Q: The target is the molybdenum cofactor carrier, in a sequence that may be one domain of it.

Target sequence: MAVIKIISGGQTGIDQLALKVARELGIETGGVTPKGFLTEDGPAPWLADYGLIDDSSPNYPPRTRRNVVDSDATVWFGSTDSSGFKLTKNCCVSAKKPFVANPNAIELENWIKNFQVNVLNVAGNRASKLSSVGKYQAQNALTLALIN

Starting binder sequence: MPLSEDDTSYVLRRESGAEIWFSTREAAKDYRRALRAAGDNGIVGAYAVPKDASPSDAPGHVDAVLDE

Co-folded model of the target and the binder:
Amino acid sequence: MAVIKIISGGQTGIDQLALKVARELGIETGGVTPKGFLTEDGPAPWLADYGLIDDSSPNYPPRTRRNVVDSDATVWFGSTDSSGFKLTKNCCVSAKKPFVANPNAIELENWIKNFQVNVLNVAGNRASKLSSVGKYQAQNALTLALIN
Amino acid sequence: MPLSEDDTSYVLRRESGAEIWFSTREAAKDYRRALRAAGDNGIVGAYAVPKDASPSDAPGHVDAVLDE
């Protein structure tokens, strides 16, 4: 079993990092954004080139729930004391979908295998909250877990 | 007083800082057991967490729900 699709909410930071890593590895991308392809930096229509579609709602919770429900499992990178983390975690628990926060590459690979994840939803901090070290750690975990 | 399972999340915290979240106590227990059976002893905490709480809130509200 291997991940065949990476989806995200299209937000700056972890969401967009995941799409770029997947593209570099030849993995299909997708996901749902708020209406208008909205991000912290404003509309990002180039996300459509990664297969993302926008939701009918301009609000974050509906598209977050759609991405959780439309995936087999969700991984979070970043601080776990934010409203984005709480929303994502609650969506996963309510949908009875696997959820892991801040795994390293080996932990992520093993978790993916254990839950037989084919469509992986990637969430995390937006760019304004994300350090260079945090970005590198997420990129490394995703790249190495997804190569295998 | 123990939290009801409908209002409760369960988290396994790894020494590395990773957190693995579950909707039921049994799923968390099964995952930890499988890790230990494979020689992975990296789980250093297991917590029951209110639905709207973060992991930083867990130590103040945790029952030892995963103890044998």

Every structure and every binding effect discussed here is calculated; none has been measured. The first mutant has one swap, alanine in place of the binder's Ser23. Ser23 sits in a loop, against the target's Val93. What does the swap do?

A: Predicted binding is improved, so this mutant becomes the template. Ala23 still lies against Val93 and now also reaches the target's Lys96. Probably a small nonpolar side chain suits Val93 better than a hydroxyl does.

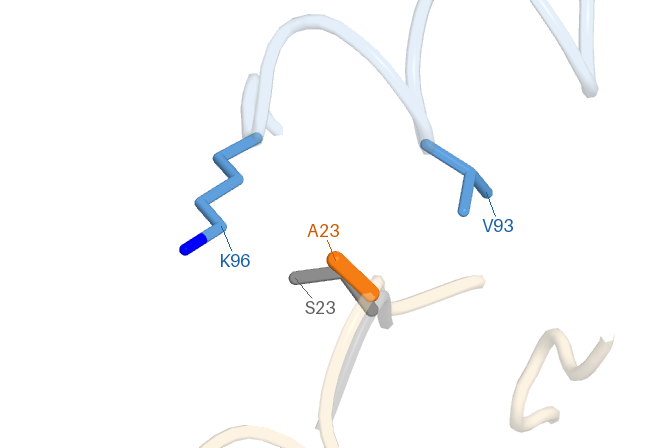
Alanine in place of Ser23, with the old side chain gray, the new one orange and the target's Val93 and Lys96 blue. Only one of the repeated predictions is pictured each time, with dashes for its possible hydrogen bonds; a bond that most other predictions lack is treated as absent in the text.

Q: Next come four swaps: valine in place of Ser9, serine in place of Ala18, arginine in place of Glu19 and arginine in place of Phe22. Ser9, on the first strand, hydrogen-bonds to the target's Lys89 and touches Val93. On the second strand, Glu19 pairs backbone to backbone with the target's Ala101, while Ala18 and Phe22 make only light contact.

A: Predicted affinity is far lower, and the template stays. The model no longer settles on a binding pose, so there are no new contacts to read. Two added positive charges near a surface that already has lysines may contribute, but the four swaps can't be separated.

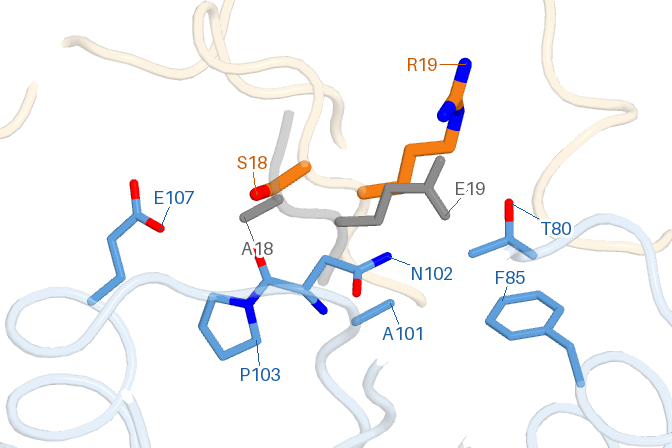
Arginine in place of Glu19 and serine in place of Ala18, laid onto the earlier pose near the target's Thr80, Phe85, Ala101, Asn102, Pro103 and Glu107.

Q: What about methionine in place of Arg14, valine in place of Ser16, methionine in place of Glu19 and glutamine in place of Lys51? Arg14, on the first strand, forms a salt bridge with the target's Glu107, and Ser16, in a loop, hydrogen-bonds to the same residue. Lys51, in another loop, uses its backbone to hydrogen-bond to Asn90.

A: This mutant is inferior by the score, and the template is kept. Met14 still touches Glu107 but can't pair with its charge, and Val16 only grazes it. Met19 keeps the backbone pairing with Ala101. The likeliest cost is the lost polar and charged contact at Glu107, which extra contacts elsewhere on the second strand don't offset.

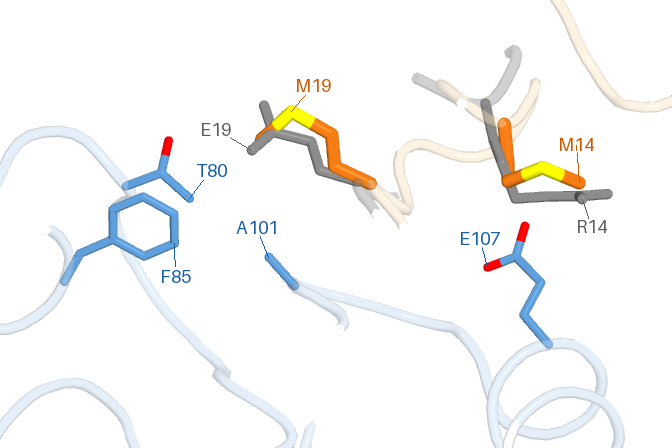
Methionine in place of Glu19 and of Arg14, near the target's Thr80, Phe85, Ala101 and Glu107.

Q: Now alanine in place of Ser9, glutamine in place of Arg14, isoleucine in place of Phe22 and glutamate in place of Asp52. Ser9 and Arg14 have their contacts with Lys89 and Glu107, Phe22 lightly touches the target's Val93 and Phe115, and the loop residue Asp52 hydrogen-bonds through its backbone to Lys86.

A: Predicted binding is greatly reduced, so the template is unchanged. Ala9 keeps Val93 but loses the bond to Lys89, Gln14 touches Glu107 without a salt bridge, and Ile22 has no lasting contact. Glu52 gains a hydrogen bond to Asn90. That gain evidently doesn't make up for what the group loses, perhaps chiefly the charge pairing at Glu107.

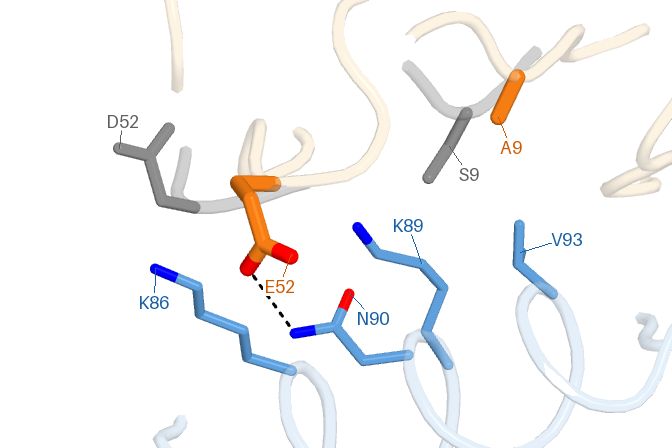
Alanine in place of Ser9 and glutamate in place of Asp52, near the target's Lys86, Lys89, Asn90 and Val93.

Q: Does the template accept alanine in place of Ser9, lysine in place of Gly45, aspartate in place of Lys51 and lysine in place of Pro55? Gly45, on the third strand, is free of the target. Pro55, in a loop, rests against Thr80 and Phe85.

A: By the score it is far inferior, and it isn't carried forward. The predicted pose is lost, so the contacts can't say which swap matters. One possibility is that Lys55 puts a charge where a nonpolar proline had met Phe85.

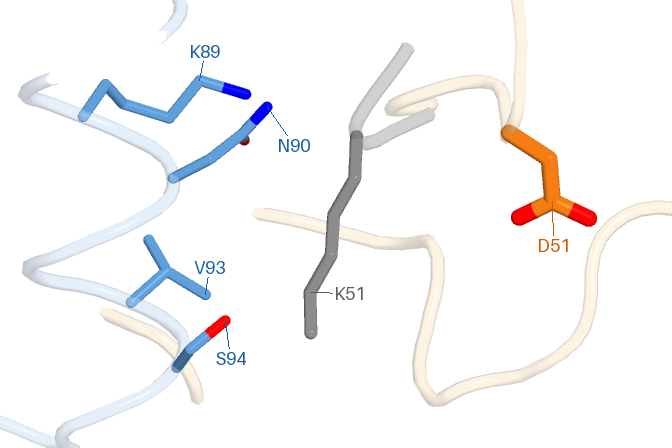
Aspartate in place of Lys51, laid onto the earlier pose near the target's Lys89, Asn90, Val93 and Ser94.

Q: Another four: phenylalanine in place of Thr8, glutamate in place of Ser9, arginine in place of Ala38 and arginine in place of Lys51. Thr8, on the first strand, grazes Val93; Ala38, on the helix, touches nothing on the target. Ser9 and Lys51 still hydrogen-bond to Lys89 and Asn90.

A: Predicted affinity is higher, and this mutant is the new template. Glu9 forms a salt bridge with Lys89 and keeps Val93. Phe8 has no steady contact, while Arg38 and Arg51 make only slight ones. Opposite charges at Glu9 and Lys89 are the likeliest source of the gain, though the swaps came together.

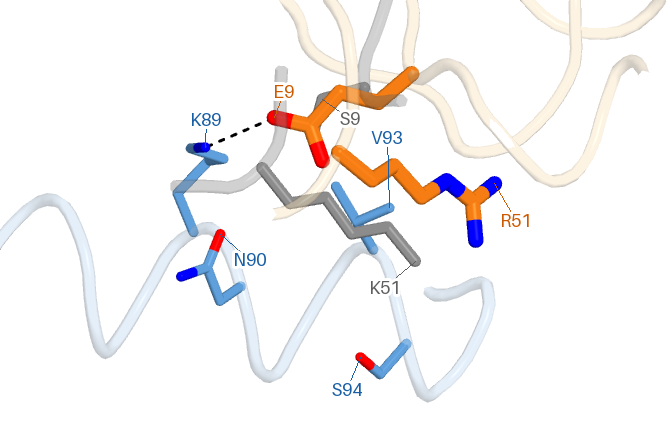
Glutamate in place of Ser9 and arginine in place of Lys51, near the target's Lys89, Asn90, Val93 and Ser94.

Q: On that template, try phenylalanine in place of Arg14, tyrosine in place of Ile20, glutamine in place of Tyr31 and glutamate in place of Asp52. Arg14 holds Glu107, and Ile20, on the second strand, lies against Val100. Tyr31, on the helix, meets the target's Trp111, Asn114 and Phe115, and Asp52 now just brushes Asn90.

A: Predicted binding is much reduced, and the template stands. No dependable pose remains. Phe14 can't replace arginine's charge opposite Glu107, which may be part of the problem, but this mutant alone can't isolate it.

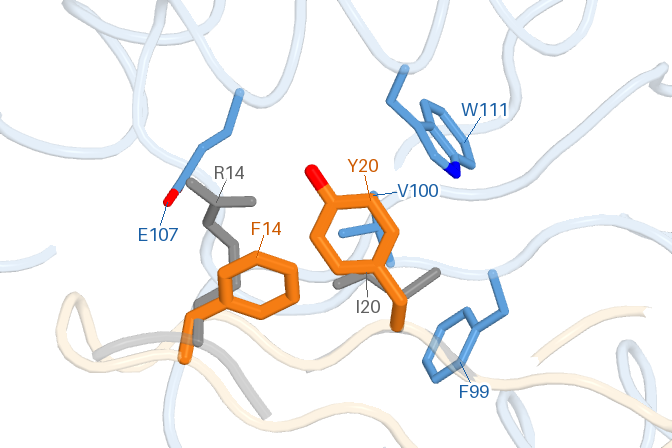
Tyrosine in place of Ile20 and phenylalanine in place of Arg14, near the target's Phe99, Val100, Glu107 and Trp111.

Q: And leucine in place of Ala18, alanine in place of Glu19, isoleucine in place of Phe22 and leucine in place of Asp52? Ala18 lightly touches Ala101, Asn102, Pro103 and Glu107, and Glu19 has its backbone pairing with Ala101.

A: This one is far inferior by the score, so the template remains. The pose again falls apart in the model. Leu18 may be too bulky for a spot where alanine fits closely, but the other three swaps are equally open to blame.

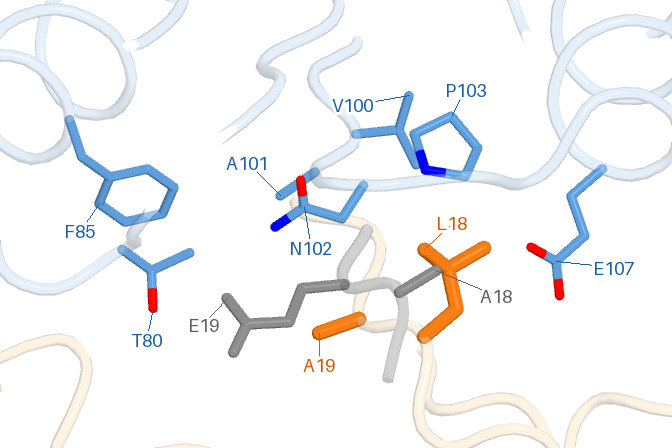
Leucine in place of Ala18 and alanine in place of Glu19, near the target's Thr80, Phe85, Val100, Ala101, Asn102, Pro103 and Glu107.

Q: A single swap next: tyrosine in place of Arg14, the residue in the salt bridge with Glu107.

A: Predicted affinity is lower, and the template keeps its arginine. Tyr14 still touches Glu107, but the salt bridge is gone and the whole pose shifts. With nothing else altered, the loss belongs to this swap, probably because tyrosine carries no positive charge.

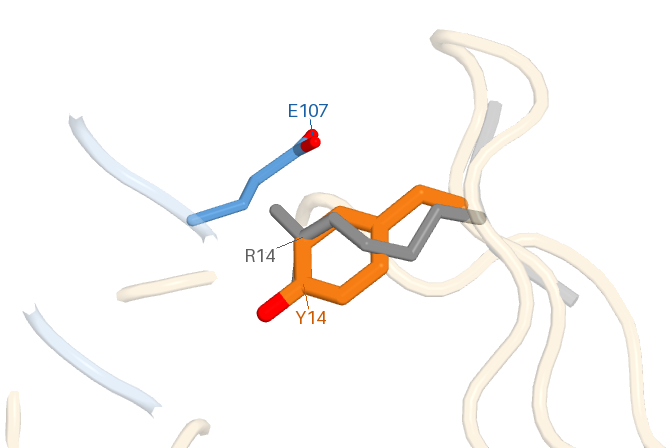
Tyrosine in place of Arg14, near the target's Glu107.

Q: What follows from serine in place of Glu9, lysine in place of Glu26, leucine in place of Val49 and lysine in place of Arg51? Glu9 has its salt bridge with Lys89, Arg51 grazes Val93, and neither Glu26 on the helix nor Val49 on the third strand touches the target.

A: Predicted binding is reduced, and the template holds. Ser9 returns to a hydrogen bond with Lys89, while the backbone of Lys51 bonds to Lys89 and Asn90. Despite those added bonds the mutant loses, which fits a useful charge pair at Glu9 but doesn't prove it.

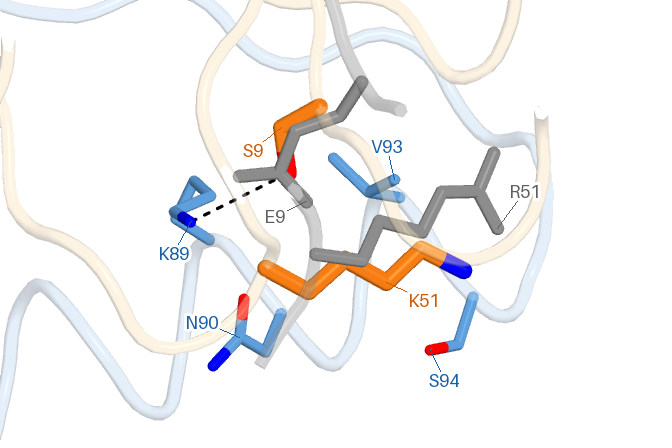
Serine in place of Glu9 and lysine in place of Arg51, near the target's Lys89, Asn90, Val93 and Ser94.

Q: Then glutamine in place of Glu9, histidine in place of Ala18, glutamine in place of Trp21 and tyrosine in place of Phe22. Trp21, on the second strand, lies against Lys89 and Phe99 and pairs with Phe99 through its backbone.

A: Predicted affinity falls a long way, and the template is retained. The model finds no reliable pose. Polar Gln21 is a poor substitute for a broad aromatic ring beside Phe99, a plausible factor among four.

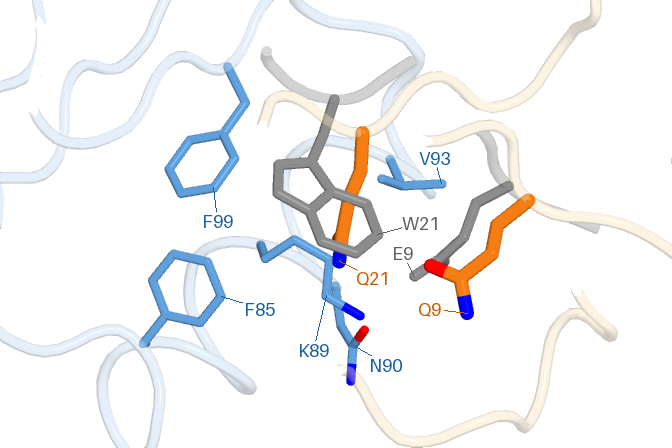
Glutamine in place of Trp21 and of Glu9, laid onto the earlier pose near the target's Phe85, Lys89, Asn90, Val93 and Phe99.

Q: Does a nonpolar residue do better there? This mutant has valine in place of Trp21, with aspartate in place of Glu19, serine in place of Arg38 and phenylalanine in place of Arg51. Arg38 only brushes Asn110.

A: It is far inferior by the score, and the template doesn't change. Val21 and Asp19 keep their backbone pairings, Val21 still touches Lys89 and Phe99, and Phe51 gains Asn90 and Val93, yet the pose shifts. The contacts don't explain so large a drop; valine's smaller surface is one possible reason.

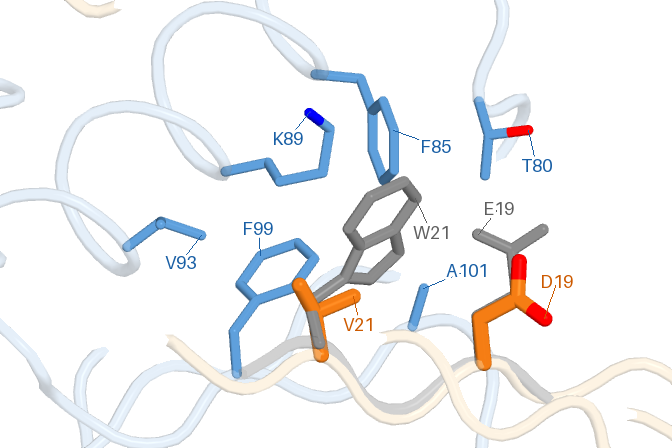
Valine in place of Trp21 and aspartate in place of Glu19, near the target's Thr80, Phe85, Lys89, Val93, Phe99 and Ala101.

Q: Now glutamate in place of Arg14, aspartate in place of Glu19, methionine in place of Trp21 and valine in place of Ala23, which touches Val93 and Lys96.

A: Predicted binding is drastically reduced, leaving the template as it is. The pose is lost. Glu14 would set a negative charge against the target's Glu107, so repulsion is a reasonable suspect, though not an isolated one.

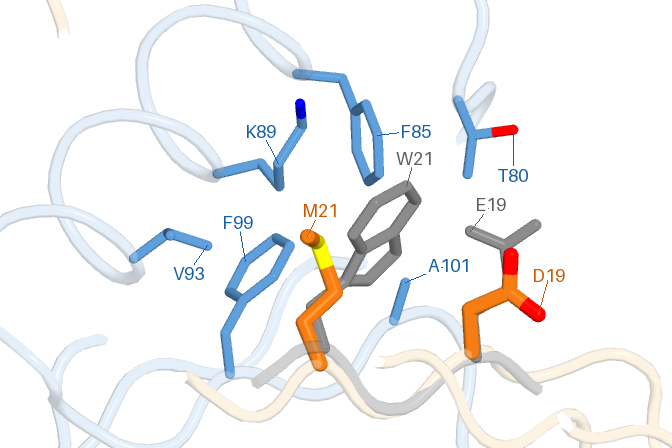
Methionine in place of Trp21 and aspartate in place of Glu19, laid onto the earlier pose near the target's Thr80, Phe85, Lys89, Val93, Phe99 and Ala101.

Q: Away from the main contacts: glutamine in place of Met1, valine in place of Ala34, leucine in place of Val49 and glycine in place of Asp57. Only Ala34, on the helix, comes near the target, lightly touching Asn114.

A: Predicted affinity is higher, and the mutant becomes the template. Val34 touches Asn114 as lightly as before, and the other three still touch nothing. Arg51 now rests more firmly against Val93, but the contacts offer no clear explanation for the gain.

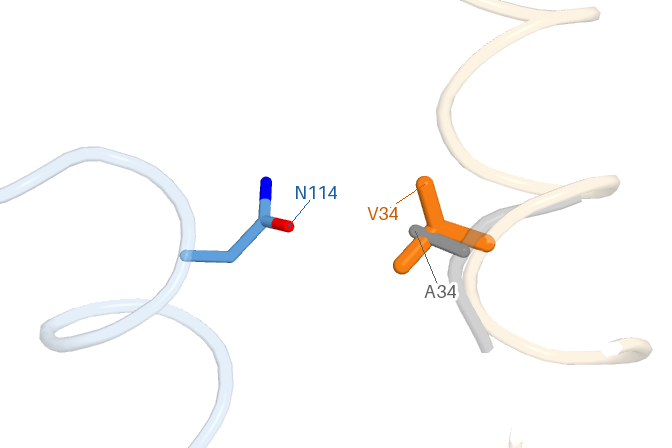
Valine in place of Ala34, near the target's Asn114.

Q: With that template, what does glutamine in place of Tyr31 do alone? The tyrosine lies against Asn114 and Phe115.

A: Predicted binding is reduced, so tyrosine stays in the template. Gln31 gains a hydrogen bond to Asn114 and still touches Phe115. The likely cost is the aromatic ring, which suits Phe115 better than a polar chain does.

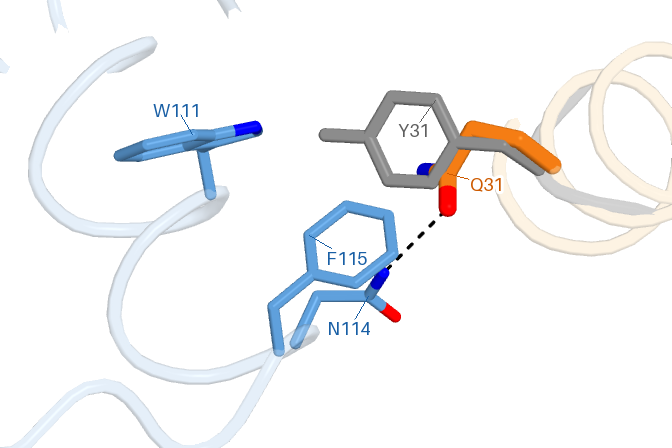
Glutamine in place of Tyr31, near the target's Trp111, Asn114 and Phe115.

Q: And glutamate in place of Arg38, reversing the charge of a helix residue that just grazes Asn110?

A: Predicted binding is essentially unchanged, and the template is kept. Glu38 brushes Asn114 instead, while Phe22 and Tyr31 pick up contacts with Phe115 and Trp111. Such slight contact at position 38 probably means its charge matters little.

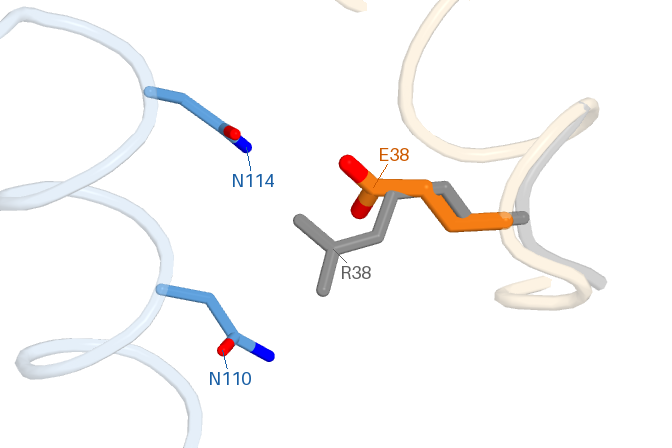
Glutamate in place of Arg38, near the target's Asn110 and Asn114.

Q: Next, valine in place of Ala18, glycine in place of Ala23, tyrosine in place of Arg38 and glycine in place of Ala53. Ala18 and Ala23 have their contacts with the target, and Ala53, in a loop, lightly touches Lys86.

A: Predicted affinity is far lower, and the template survives. No trustworthy pose is left. Gly23 lacks the methyl group that alanine offers Val93, which may hurt, but the group hides each swap's share.

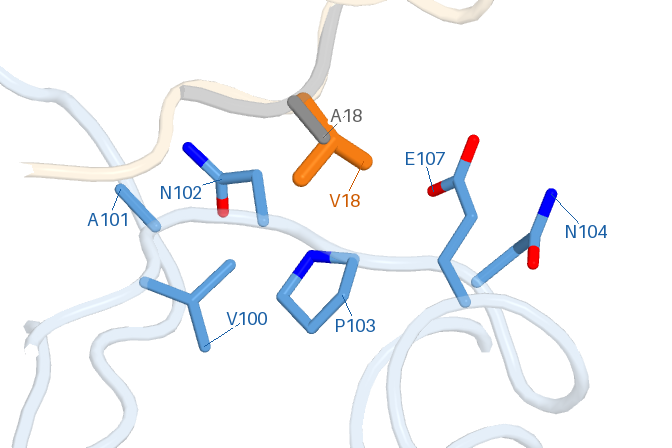
Valine in place of Ala18, laid onto the earlier pose near the target's Val100, Ala101, Asn102, Pro103, Asn104 and Glu107.

Q: What of lysine in place of Gly17, glycine in place of Ala18, leucine in place of Ala23 and glutamate in place of Arg38? Gly17, on the second strand, lightly touches Ala101.

A: It scores as far inferior, and the template is unchanged. The pose disappears once more. Glu38 is harmless by itself, so suspicion falls on the other three; bulk at Gly17 or Ala23 is one possible cause.

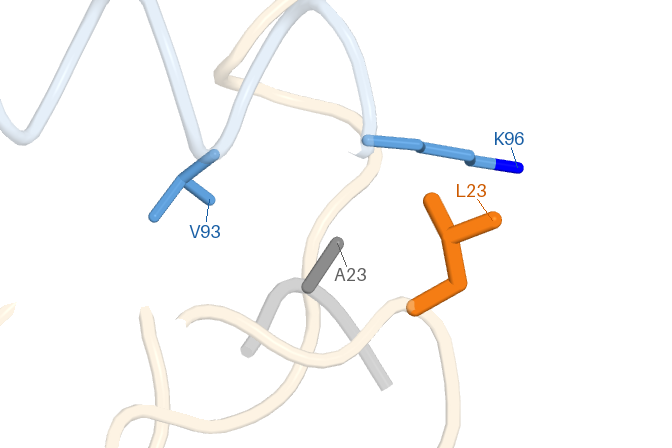
Leucine in place of Ala23, laid onto the earlier pose near the target's Val93 and Lys96.

Q: And alanine in place of Glu9, proline in place of Arg14, glutamine in place of Glu19 and valine in place of Ile20? Glu9 and Arg14 hold their salt bridges, and Ile20 lightly touches Phe99, Val100 and Trp111.

A: Predicted binding is heavily reduced, and the template stays. Ala9 keeps only Val93 and Pro14 just grazes Glu107. Gln19 gains contact with Thr80 and keeps its backbone pairing, while Val20 touches what Ile20 did. Losing both salt bridges probably outweighs the gain at Thr80.

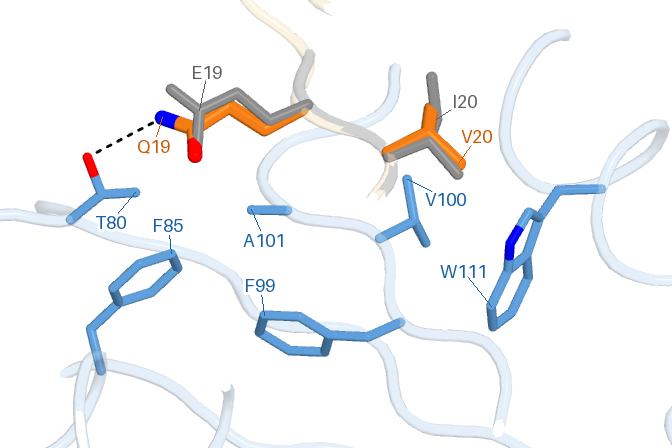
Glutamine in place of Glu19 and valine in place of Ile20, near the target's Thr80, Phe85, Phe99, Val100, Ala101 and Trp111.

Q: Which design is the overall best?

A: The template that took in glutamine at position 1, valine at 34, leucine at 49 and glycine at 57, on top of the earlier gains. Its predicted affinity is far higher than the starting design's.

Best binder sequence: QPLSEDDFEYVLRRESGAEIWFATREAAKDYRRVLRARGDNGIVGAYALPRDASPSGAPGHVDAVLDE

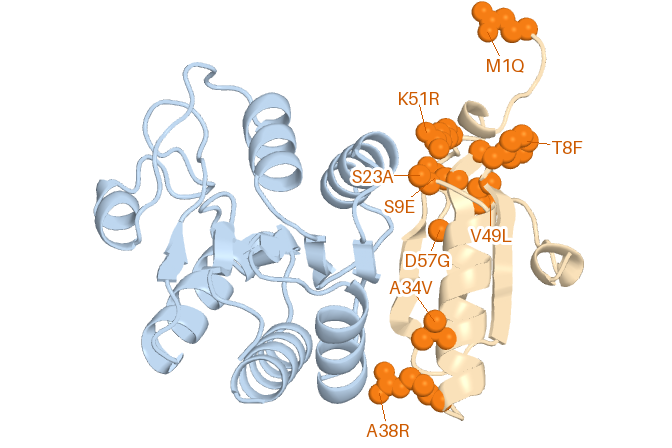
The whole final complex, with the target pale blue, the binder pale orange and the side chains that differ from the start as orange spheres.

Q: So what does this target want from a binder?

A: The predictions favor opposite charges at two points: arginine at position 14 facing the target's Glu107, and glutamate at position 9 facing Lys89. The first is better supported, since tyrosine alone at 14 lowers predicted affinity and every other replacement there sits in a losing group. Ser16 adds a hydrogen bond to Glu107. They also favor aromatic side chains at Tyr31, against Phe115, where glutamine alone does worse, and at Trp21, against Phe99, where every replacement tried came in a losing group.

Position 23 favors a small alanine beside Val93: it beats serine directly, while glycine, valine and leucine appear only in losing groups. Ala18 and Glu19 are best left alone for now, though no swap there was tested singly. Position 38 tolerates either charge. What to avoid, by these predictions, is giving up the charge at 14 or the ring at 31, and, with less certainty, adding bulk at 18 or 23 or a polar residue at 21.